# Interface mutations in a minibinder against a ParB/Sulfiredoxin domain

The binder covered a surface where hydrophobic strand residues adjoin loops and a polar, charged patch. This surface belongs to a ParB/Sulfiredoxin domain-containing protein from a Rhodospirillaceae bacterium. All structures and effects on binding were computed, and none was measured.

Target sequence: MSIKILRRPIKELIAECGLFHYPLWLTTDRPMISSDIHWALKTNFYLAPNDTRDPNLYMSAQSHAARVAWLIKFVDLAKVTITITDKKIVDGNHRMAACIYSEMEHINCVHLGSV

Starting minibinder, 94 residues: DDDDDDDDDDNFAELYAELRKKAKKVAKKYVEKGKFDELEAVKEFLEEAVKAFKKAGVEMTYFKIAVALRVFRKSLFEVAKEGDKDYYVDPDWY

The predicted pose of the binder on its target:
Amino acid sequence: MSIKILRRPIKELIAECGLFHYPLWLTTDRPMISSDIHWALKTNFYLAPNDTRDPNLYMSAQSHAARVAWLIKFVDLAKVTITITDKKIVDGNHRMAACIYSEMEHINCVHLGSV
Amino acid sequence: DDDDDDDDDDNFAELYAELRKKAKKVAKKYVEKGKFDELEAVKEFLEEAVKAFKKAGVEMTYFKIAVALRVFRKSLFEVAKEGDKDYYVDPDWY
């Protein structure tokens, strides 16, 4: 059992995890793009964690962008962590997207198994 | 049904109860400090999670550790929200 906690370059993780640009959620109508996040930020369309008002909002790129916008606005992205197993982000795809959009250089990772 | 399928996993309820208990305890510690580093909080929680797995008699797997980390991140968020502190963590669905 190997657990490694590392601060990783985001550009390396994008390539390593096979991301085109942003993570692709299984629960989406289309890939999220930067303009979705921009529009959510511009319109203050935020979807906070554990918001159960409309679970179908996570079935669209706009809903994912609203969660990402919430992270950009309210969370210190330098202090978040994501979890990676077998070169896949198994938790933290919205956090990763927020860091990508914000043009951060590094992200804190919990690697389960090989780095 | 759950009696047969849960024989190795009869301890999952105990595991999750222990994980939630330890997650809340560690989360309160770090959120109370304020300006905390989630990485340090995660390191401490993982030490406590090992104890929870041992107590419940559940084998550690990468999948179950990932679930434990989600439980912890959710606890950080909930404790911070209850304490009117800055939000630090998104308990991601995926």
């Amino acid at each position: 059992m190997s657990i490694k906690i590392l601060r990783r370059p985001i550009k390396e993780l994008i390539a390593e995890c096979g991301l085109f640009h942003y993570p692709l959620w299984l629960t989406t109508d289309r890939p999220m793009i930067s303009s979705d996040i921009h529009w959510a930020l511009k319109t203050n369309f935020y979807l906070a964690p554990n918001d159960t008002r409309d679970p179908n909002l996570y079935m669209s790129a706009q809903s994912h962008a609203a969660r990402v916008a919430w992270l950009i606005k309210f969370v210190d992205l330098a202090k978040v962590t994501i979890t990676i197993t077998d070169k896949k982000i198994v938790d933290g795809n919205h956090r990763m997207a927020a860091c990508i959009y914000s043009e951060m250089e590094h992200i804190n990772c919990v690697h389960l198994g090989s780095v | 049904d759950d009696d047969d399928d849960d024989d190795d996993d009869d301890n999952f309820a105990e595991l999750y109860a222990e994980l939630r208990k330890k997650a809340k305890k560690v989360a309160k510690k770090y959120v109370e400090k304020g300006k905390f580093d989630e990485l340090e909080a995660v390191k401490e929680f993982l030490e406590e999670a090992v104890k929870a797995f041992k107590k419940a008699g559940v084998e550690m797997t990468y999948f179950k550790i990932a679930v434990a980390l989600r439980v912890f991140r959710k606890s950080l968020f909930e404790v911070a929200k209850e304490g009117d502190k800055d939000y630090y963590v998104d308990p991601d669905w995926y």

The binder's second helix lay against target I5 and T81, its third helix ran past target L112 and D91, and its C-terminal loop reached target H94. Each candidate was compared with the parent, the best design up to that point. Mutations always refer to the binder.

## The helices and the target's N-terminal segment

The first candidate combined L46Y, I65T and Y87H, and was expected to reduce affinity sharply. No reliable complex was predicted. In the parent, helix 2 residue L46 had grazed target I3 and I5, helix 3 residue I65 had packed against target M1, I3 and L112, and loop residue Y87 had rested on target W70. A smaller, polar threonine may suit the hydrophobic site at 65 poorly, but the individual effects could not be separated.

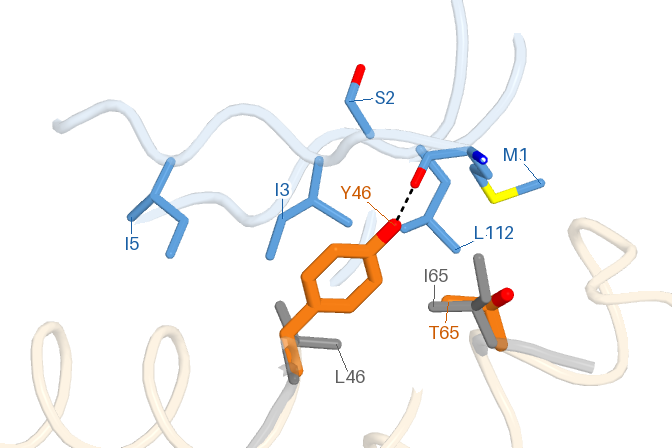
I65T and L46Y near target M1, I3, I5 and L112, with old side chains in gray, new ones in orange and target residues in blue. Dashes in these pictures mark polar contacts in a single prediction; the text follows the consensus of the predictions, so the two can differ.

E38Q, K43Y and Y62F together also brought a large expected loss of affinity, with no dependable binding geometry. On helix 2, E38 had hydrogen-bonded to target T81 and K43 had packed against target I5, where a tyrosine ring may have been too bulky. On helix 3, Y62F removed the hydroxyl from a residue that had hydrogen-bonded to the backbone of target S2.

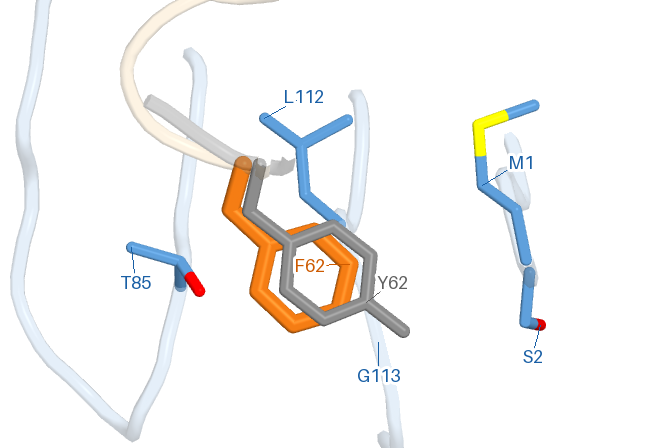
Y62F beside target M1, S2, L112 and G113.

The combination of L39A, Y62F and W93D was expected to enhance affinity. In the C-terminal loop, W93 had packed against target Y58, whereas D93 hydrogen-bonded to the side chain and backbone of target H94 and, through its own backbone, to target D91. A small hydrogen-bond acceptor plausibly suited this polar patch.

F62 lost the bond to target S2 but kept its packing on target M1, L112 and G113. A39 only brushed the target I5 and T81 surface that leucine had occupied, while neighboring E38 gained a backbone hydrogen bond with target K79. No single mutation could be credited, and all three passed into the new parent.

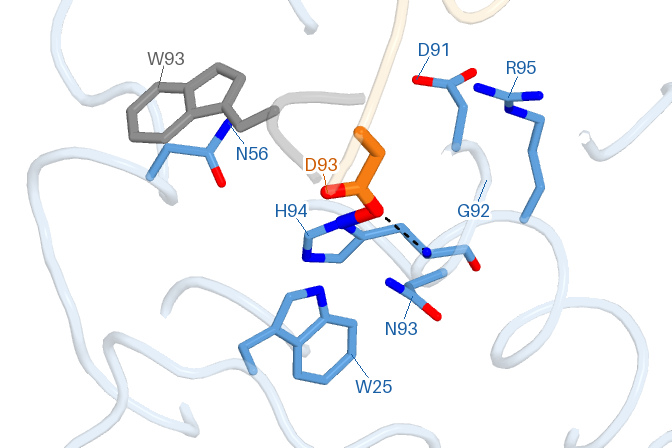
W93D among target D91, G92, N93, H94 and R95.

## The polar patch and the flank of helix 2

E78V with D93H was expected to weaken binding greatly. Position 78, on helix 3, made no persistent contact with either side chain. H93 lost the aspartate's hydrogen bonds to target D91 and H94, the binder shifted, and its D90 left target L71. The loss of the loop's anchor was the likelier cause.

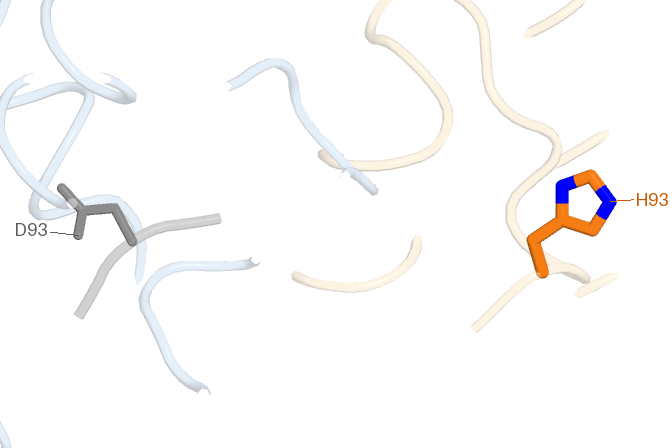
D93H, with the old binder laid onto the new pose and no target residue close enough to be drawn.

A steep fall in expected affinity followed K43M, L46V and R73E. The complex could not be modelled with confidence. K43 and L46 had only skimmed target I5 and I3, but helix 3 residue R73 had hydrogen-bonded to target T81 and T83 and formed a salt bridge with target D91. Glutamate would put a like charge beside that aspartate, a possible contributor to the loss.

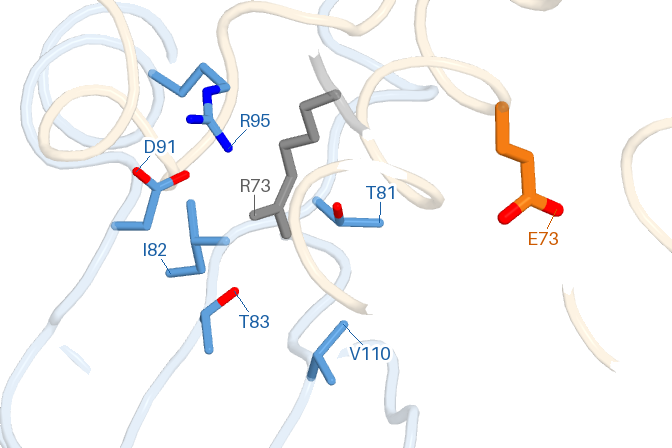
R73E near target T81, T83, D91 and R95, with the variant laid onto the earlier design's pose.

The next candidate paired K43L with Y94N and was expected to reduce affinity severely. It had no well-defined pose, so the contacts offered little explanation. In the parent, K43 had lightly touched target I5, and the terminal Y94 had used its backbone to hydrogen-bond to target N93.

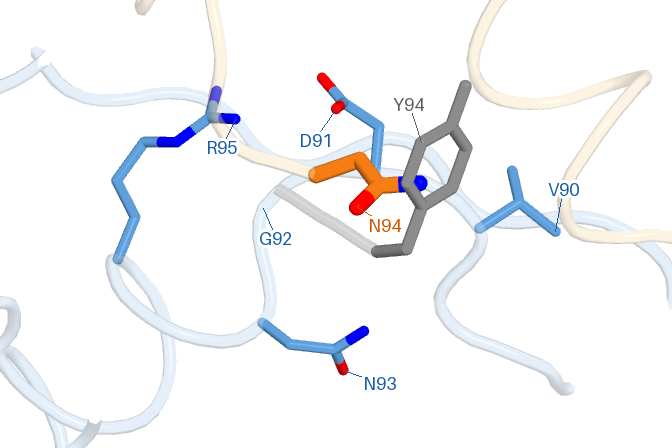
Y94N beside target V90, D91, N93 and R95.

For D37W, A39V and D93S, the expected affinity was far below the parent's, and the binder's placement was uncertain. Loop residue D37 had been in marginal contact with target K79 and N108, as had A39, so both mutations added bulk near the start of helix 2. Serine meanwhile removed the carboxylate that had faced target H94.

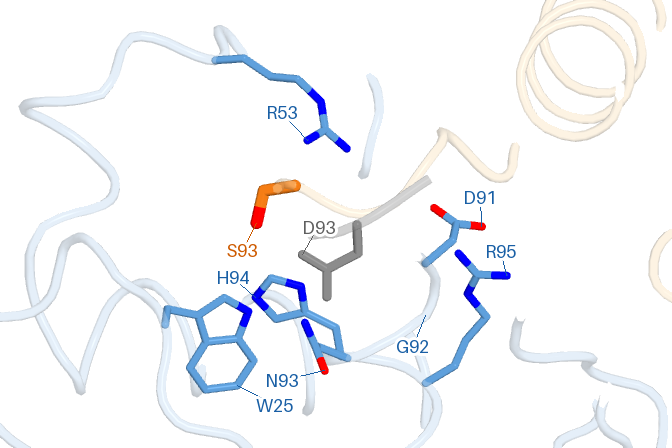
D93S near target D91, G92, N93, H94 and R95.

A related set, D37W, A39M and D93N, was likewise expected to cut affinity heavily. Again no credible complex emerged. Asparagine preserves the shape of aspartate but not its charge, which may have mattered near target H94 and R95. The shared tryptophan or the larger residue at 39 could equally have been responsible.

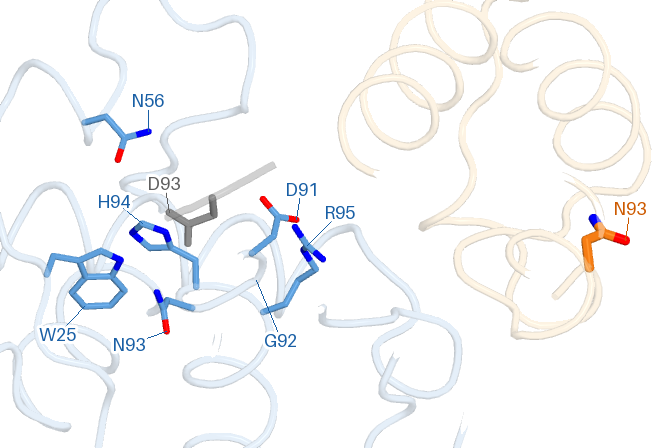
D93N near target D91, N93, H94 and R95, with the variant laid onto the earlier design's pose.

## The target loop around P49

A39E, F77Y and P91I were together expected to lower affinity drastically. Helix 3 residue F77 and loop residue P91 had both packed against target P49. Replacing proline may have loosened the binder's loop, and glutamate would have brought charge toward hydrophobic target I5. Without a reliable pose, neither explanation could be checked.

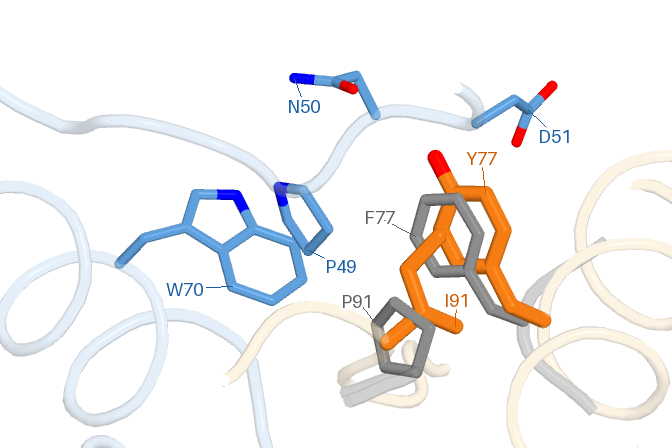
P91I and F77Y around target P49, N50, D51 and W70.

## The central strands and the binder's C-terminus

F62I combined with D93N gave a much weaker expected affinity and no settled binding mode. The candidate gave up both the flat ring that had lain on target M1, L112 and G113 and the charge beside target H94. Either change might have sufficed.

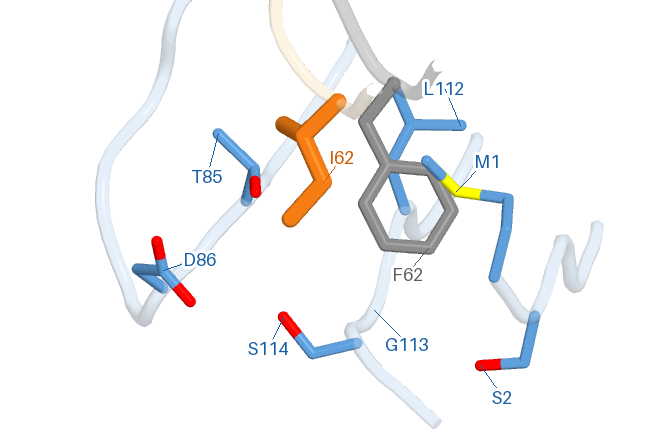
F62I near target M1, T85, L112 and G113.

K43A with Y94N was expected to enhance affinity. A43 packed against target I5, which lysine had only grazed, while N94 lost its backbone hydrogen bond and lightly touched target W25, V90, D91 and N93. This candidate differed from the earlier K43L and Y94N pair only at position 43, so alanine was clearly favored over leucine there. Its small size probably let helix 2 settle against the target.

The binder also shifted. A39 gained packing and a backbone hydrogen bond to target T81, V42 reached target V110, and E38 lost its bond to target K79. F62 moved from target M1 and L112 onto target T85, K88, I89 and V90. D93 now bonded to the backbone from target G92 to H94 and formed a salt bridge with target R95. Both mutations were kept in the new parent.

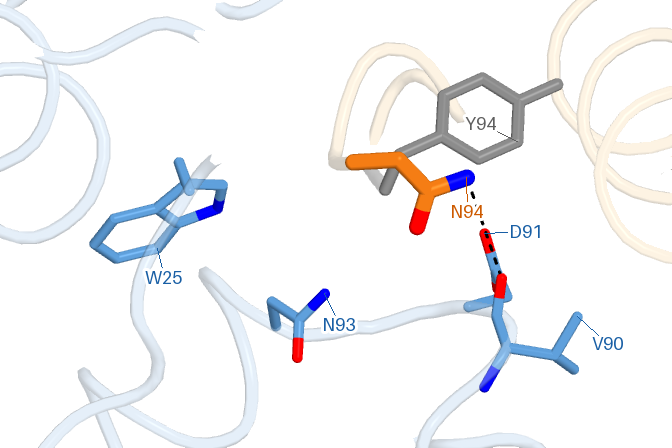
Y94N beside target W25, V90, D91 and N93.

Introducing F62Q and D93I was expected to reduce affinity greatly. Isoleucine, which has no polar side-chain atoms, lost all of the aspartate's persistent contacts. Q62 moved back toward target M1 and L112, hydrogen-bonding to the latter's backbone. As the pose changed, A39 and V42 lost their hold on target T81 and V110, and a new salt bridge between E38 and target R95 evidently did not compensate.

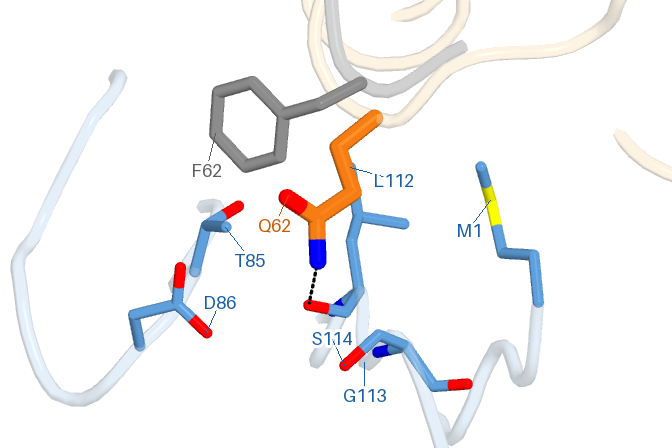
F62Q near target M1, T85 and L112, with the old binder laid onto the new pose.

A large drop in expected affinity also accompanied E47F, F62Y and R73M. No trustworthy pose was obtained. Helix 2 residue E47 had packed against target I3, and methionine at 73 could form neither a salt bridge nor a strong hydrogen bond with target D91. Tyrosine had been the starting residue at 62, but its hydroxyl may have fitted less well in the ring's new site by target I89 and V90.

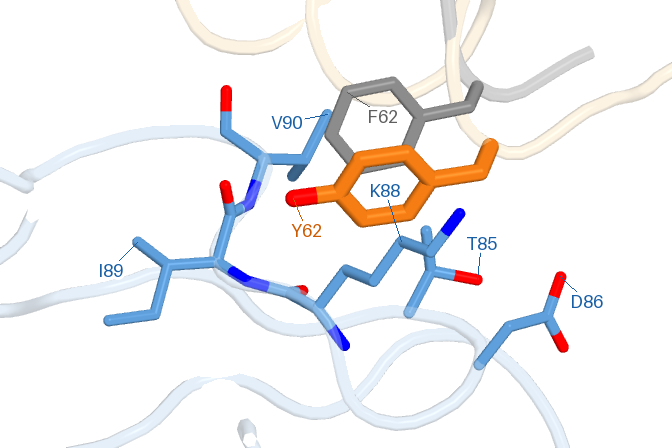
F62Y near target T85, K88, I89 and V90, with the variant laid onto the earlier design's pose.

## Target D91 and the rim of the interface

E47T, R73N and D90Q left the expected affinity essentially unchanged. T47 retained only a light touch on target I3. N73 replaced the salt bridge with a hydrogen bond to target D91 and removed a positive charge from beside target R95, which suggested that a neutral polar partner could serve. In the loop, D90 had just reached target R95, whereas Q90 packed against target P49 and R67. The parent was retained.

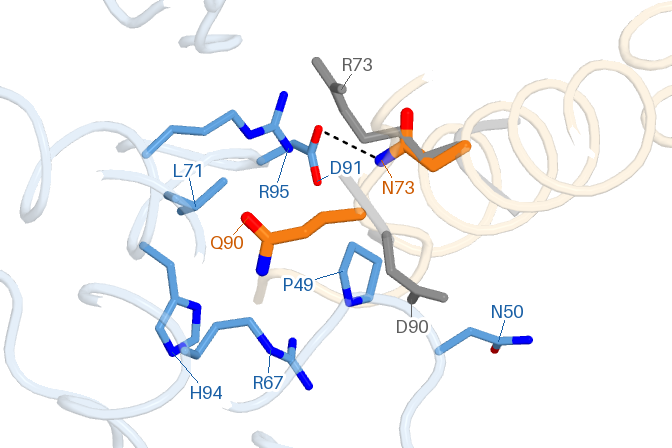
D90Q and R73N near target P49, R67, D91 and R95.

F53A with D90Q was expected to bind about as well as the parent. Position 53, on helix 2, stayed clear of the target, and Q90 only brushed target P49, W70 and V75. D93 lost its hydrogen bonds to target H94 while N94 gained one to target N93, so the loop appeared to allow some exchange of polar contacts.

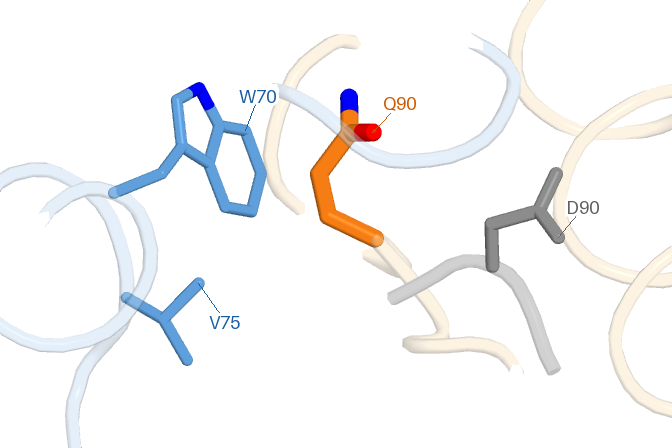
D90Q near target W70 and V75, with the old binder laid onto the new pose.

Little change in affinity was expected from L69M and D90Q. On helix 3, L69 had packed against target T83 and D91, and methionine kept only the latter contact. Q90 now rested on target L71. Its changing partners from one candidate to the next suggested a mobile rim position with no preferred site.

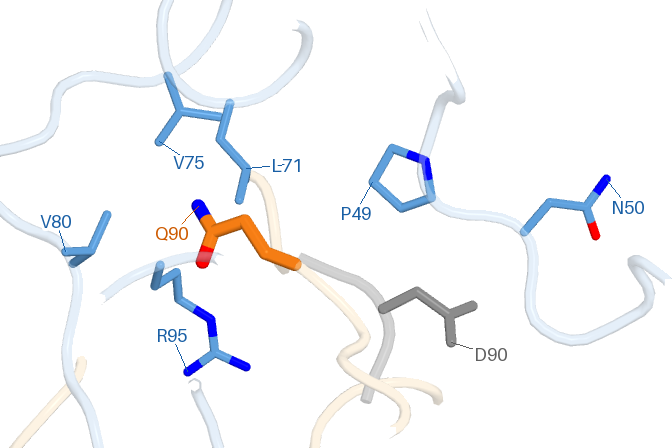
D90Q near target P49, L71, V75 and R95.

The pair E38Q and Y87F had no appreciable effect on expected affinity. Q38 lost the glutamate's hydrogen bond to the backbone of target T81, and neither ring at 87 held a lasting contact. Binder Y88 gained packing on target W70 and V75, which may have offset the loss. This result made E38Q a less likely cause of the second candidate's decline, although the parent had since changed.

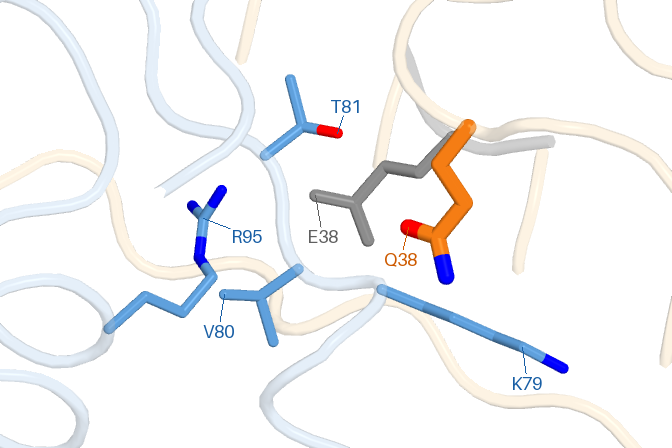
E38Q beside target K79, V80, T81 and R95.

## The helix 3 face over target V90

E38R, F62M and A66S were expected to reduce affinity by a wide margin. R38 made only glancing contact with target K79 and T81, and its positive charge may have been unfavorable near that lysine. M62 kept target T85, K88 and V90 but lost I89, suggesting less complete coverage than the ring had given. S66, like alanine, just touched target V90. Packing of A39 on target T81 and of R73 on target R95 also disappeared.

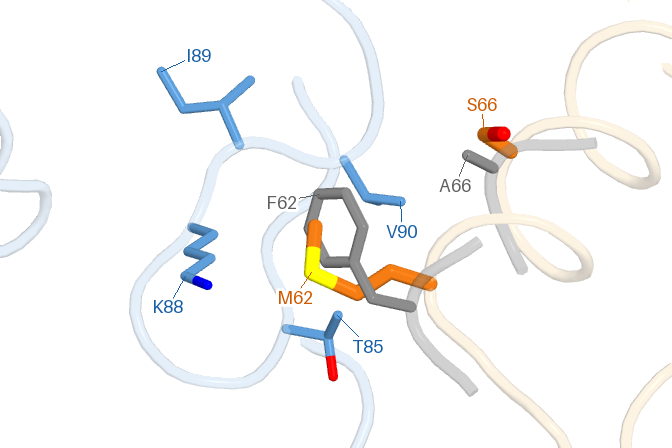
F62M and A66S against target T85, K88, I89 and V90.

With L69F and F77Y, affinity was expected to fall, though less steeply. F69 added target V90 to the leucine's contacts, and Y77 packed against target N50 as phenylalanine had. However, A39 again lost its packing on target T81, and R73 its packing on target R95. The larger ring at 69 may have displaced the helices slightly, but its effect was not isolated.

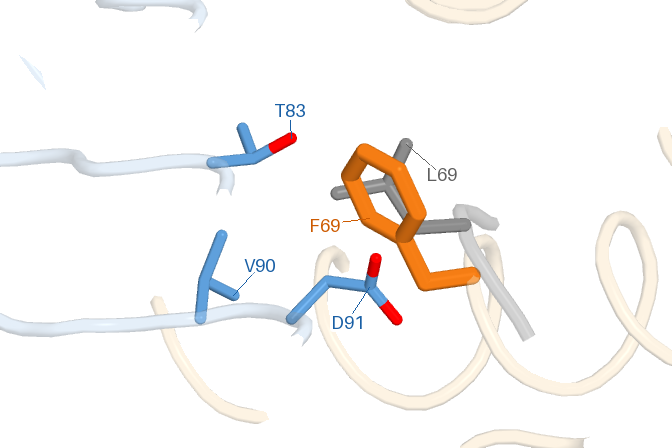
L69F against target T83, V90 and D91.

## What the predictions favor on this surface

The best design carried L39A, K43A, Y62F, W93D and Y94N. It had a confidently modelled interface and was expected to bind far more strongly than the starting design.

Final sequence: DDDDDDDDDDNFAELYAELRKKAKKVAKKYVEKGKFDEAEAVAEFLEEAVKAFKKAGVEMTFFKIAVALRVFRKSLFEVAKEGDKDYYVDPDDN

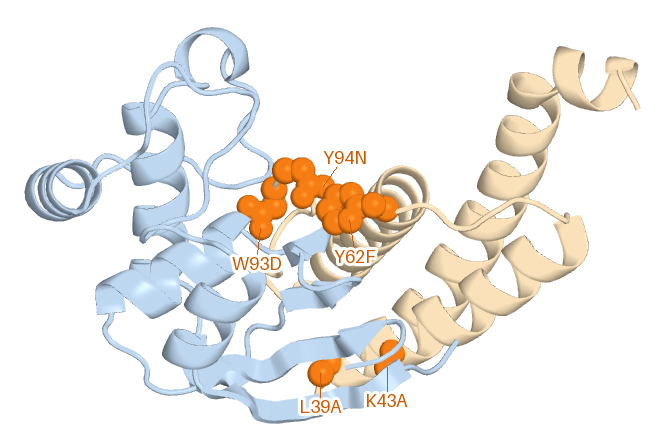
The final complex, with the target in pale blue, the binder in pale orange and side chains that differ from the start as orange spheres.

The predictions favored a close-fitting helix 2, with alanines at 39 and 43 against target I5 and T81, supported by V42 on target V110 and L46 on target I3. Alanine over leucine at 43 was the only preference isolated directly. On helix 3, they favored phenylalanine at 62 over target T85 and K88 to V90, isoleucine at 65 against target V90 and L112, and leucine or methionine at 69.

At the polar patch, the models favored a hydrogen-bond donor at 73, either arginine or asparagine, facing target D91, and aspartate at 93 against target G92 to R95. Every candidate that replaced D93 had much lower predicted affinity, although each also carried other mutations. Positions 47, 53, 87 and 90 tolerated some change, as did 38 with glutamine.

With the same caution about combined mutations, the predictions argued against bulky residues at 39, 43 and 69, arginine at 38, an acidic or nonpolar residue at 73, and replacing either F62 or D93.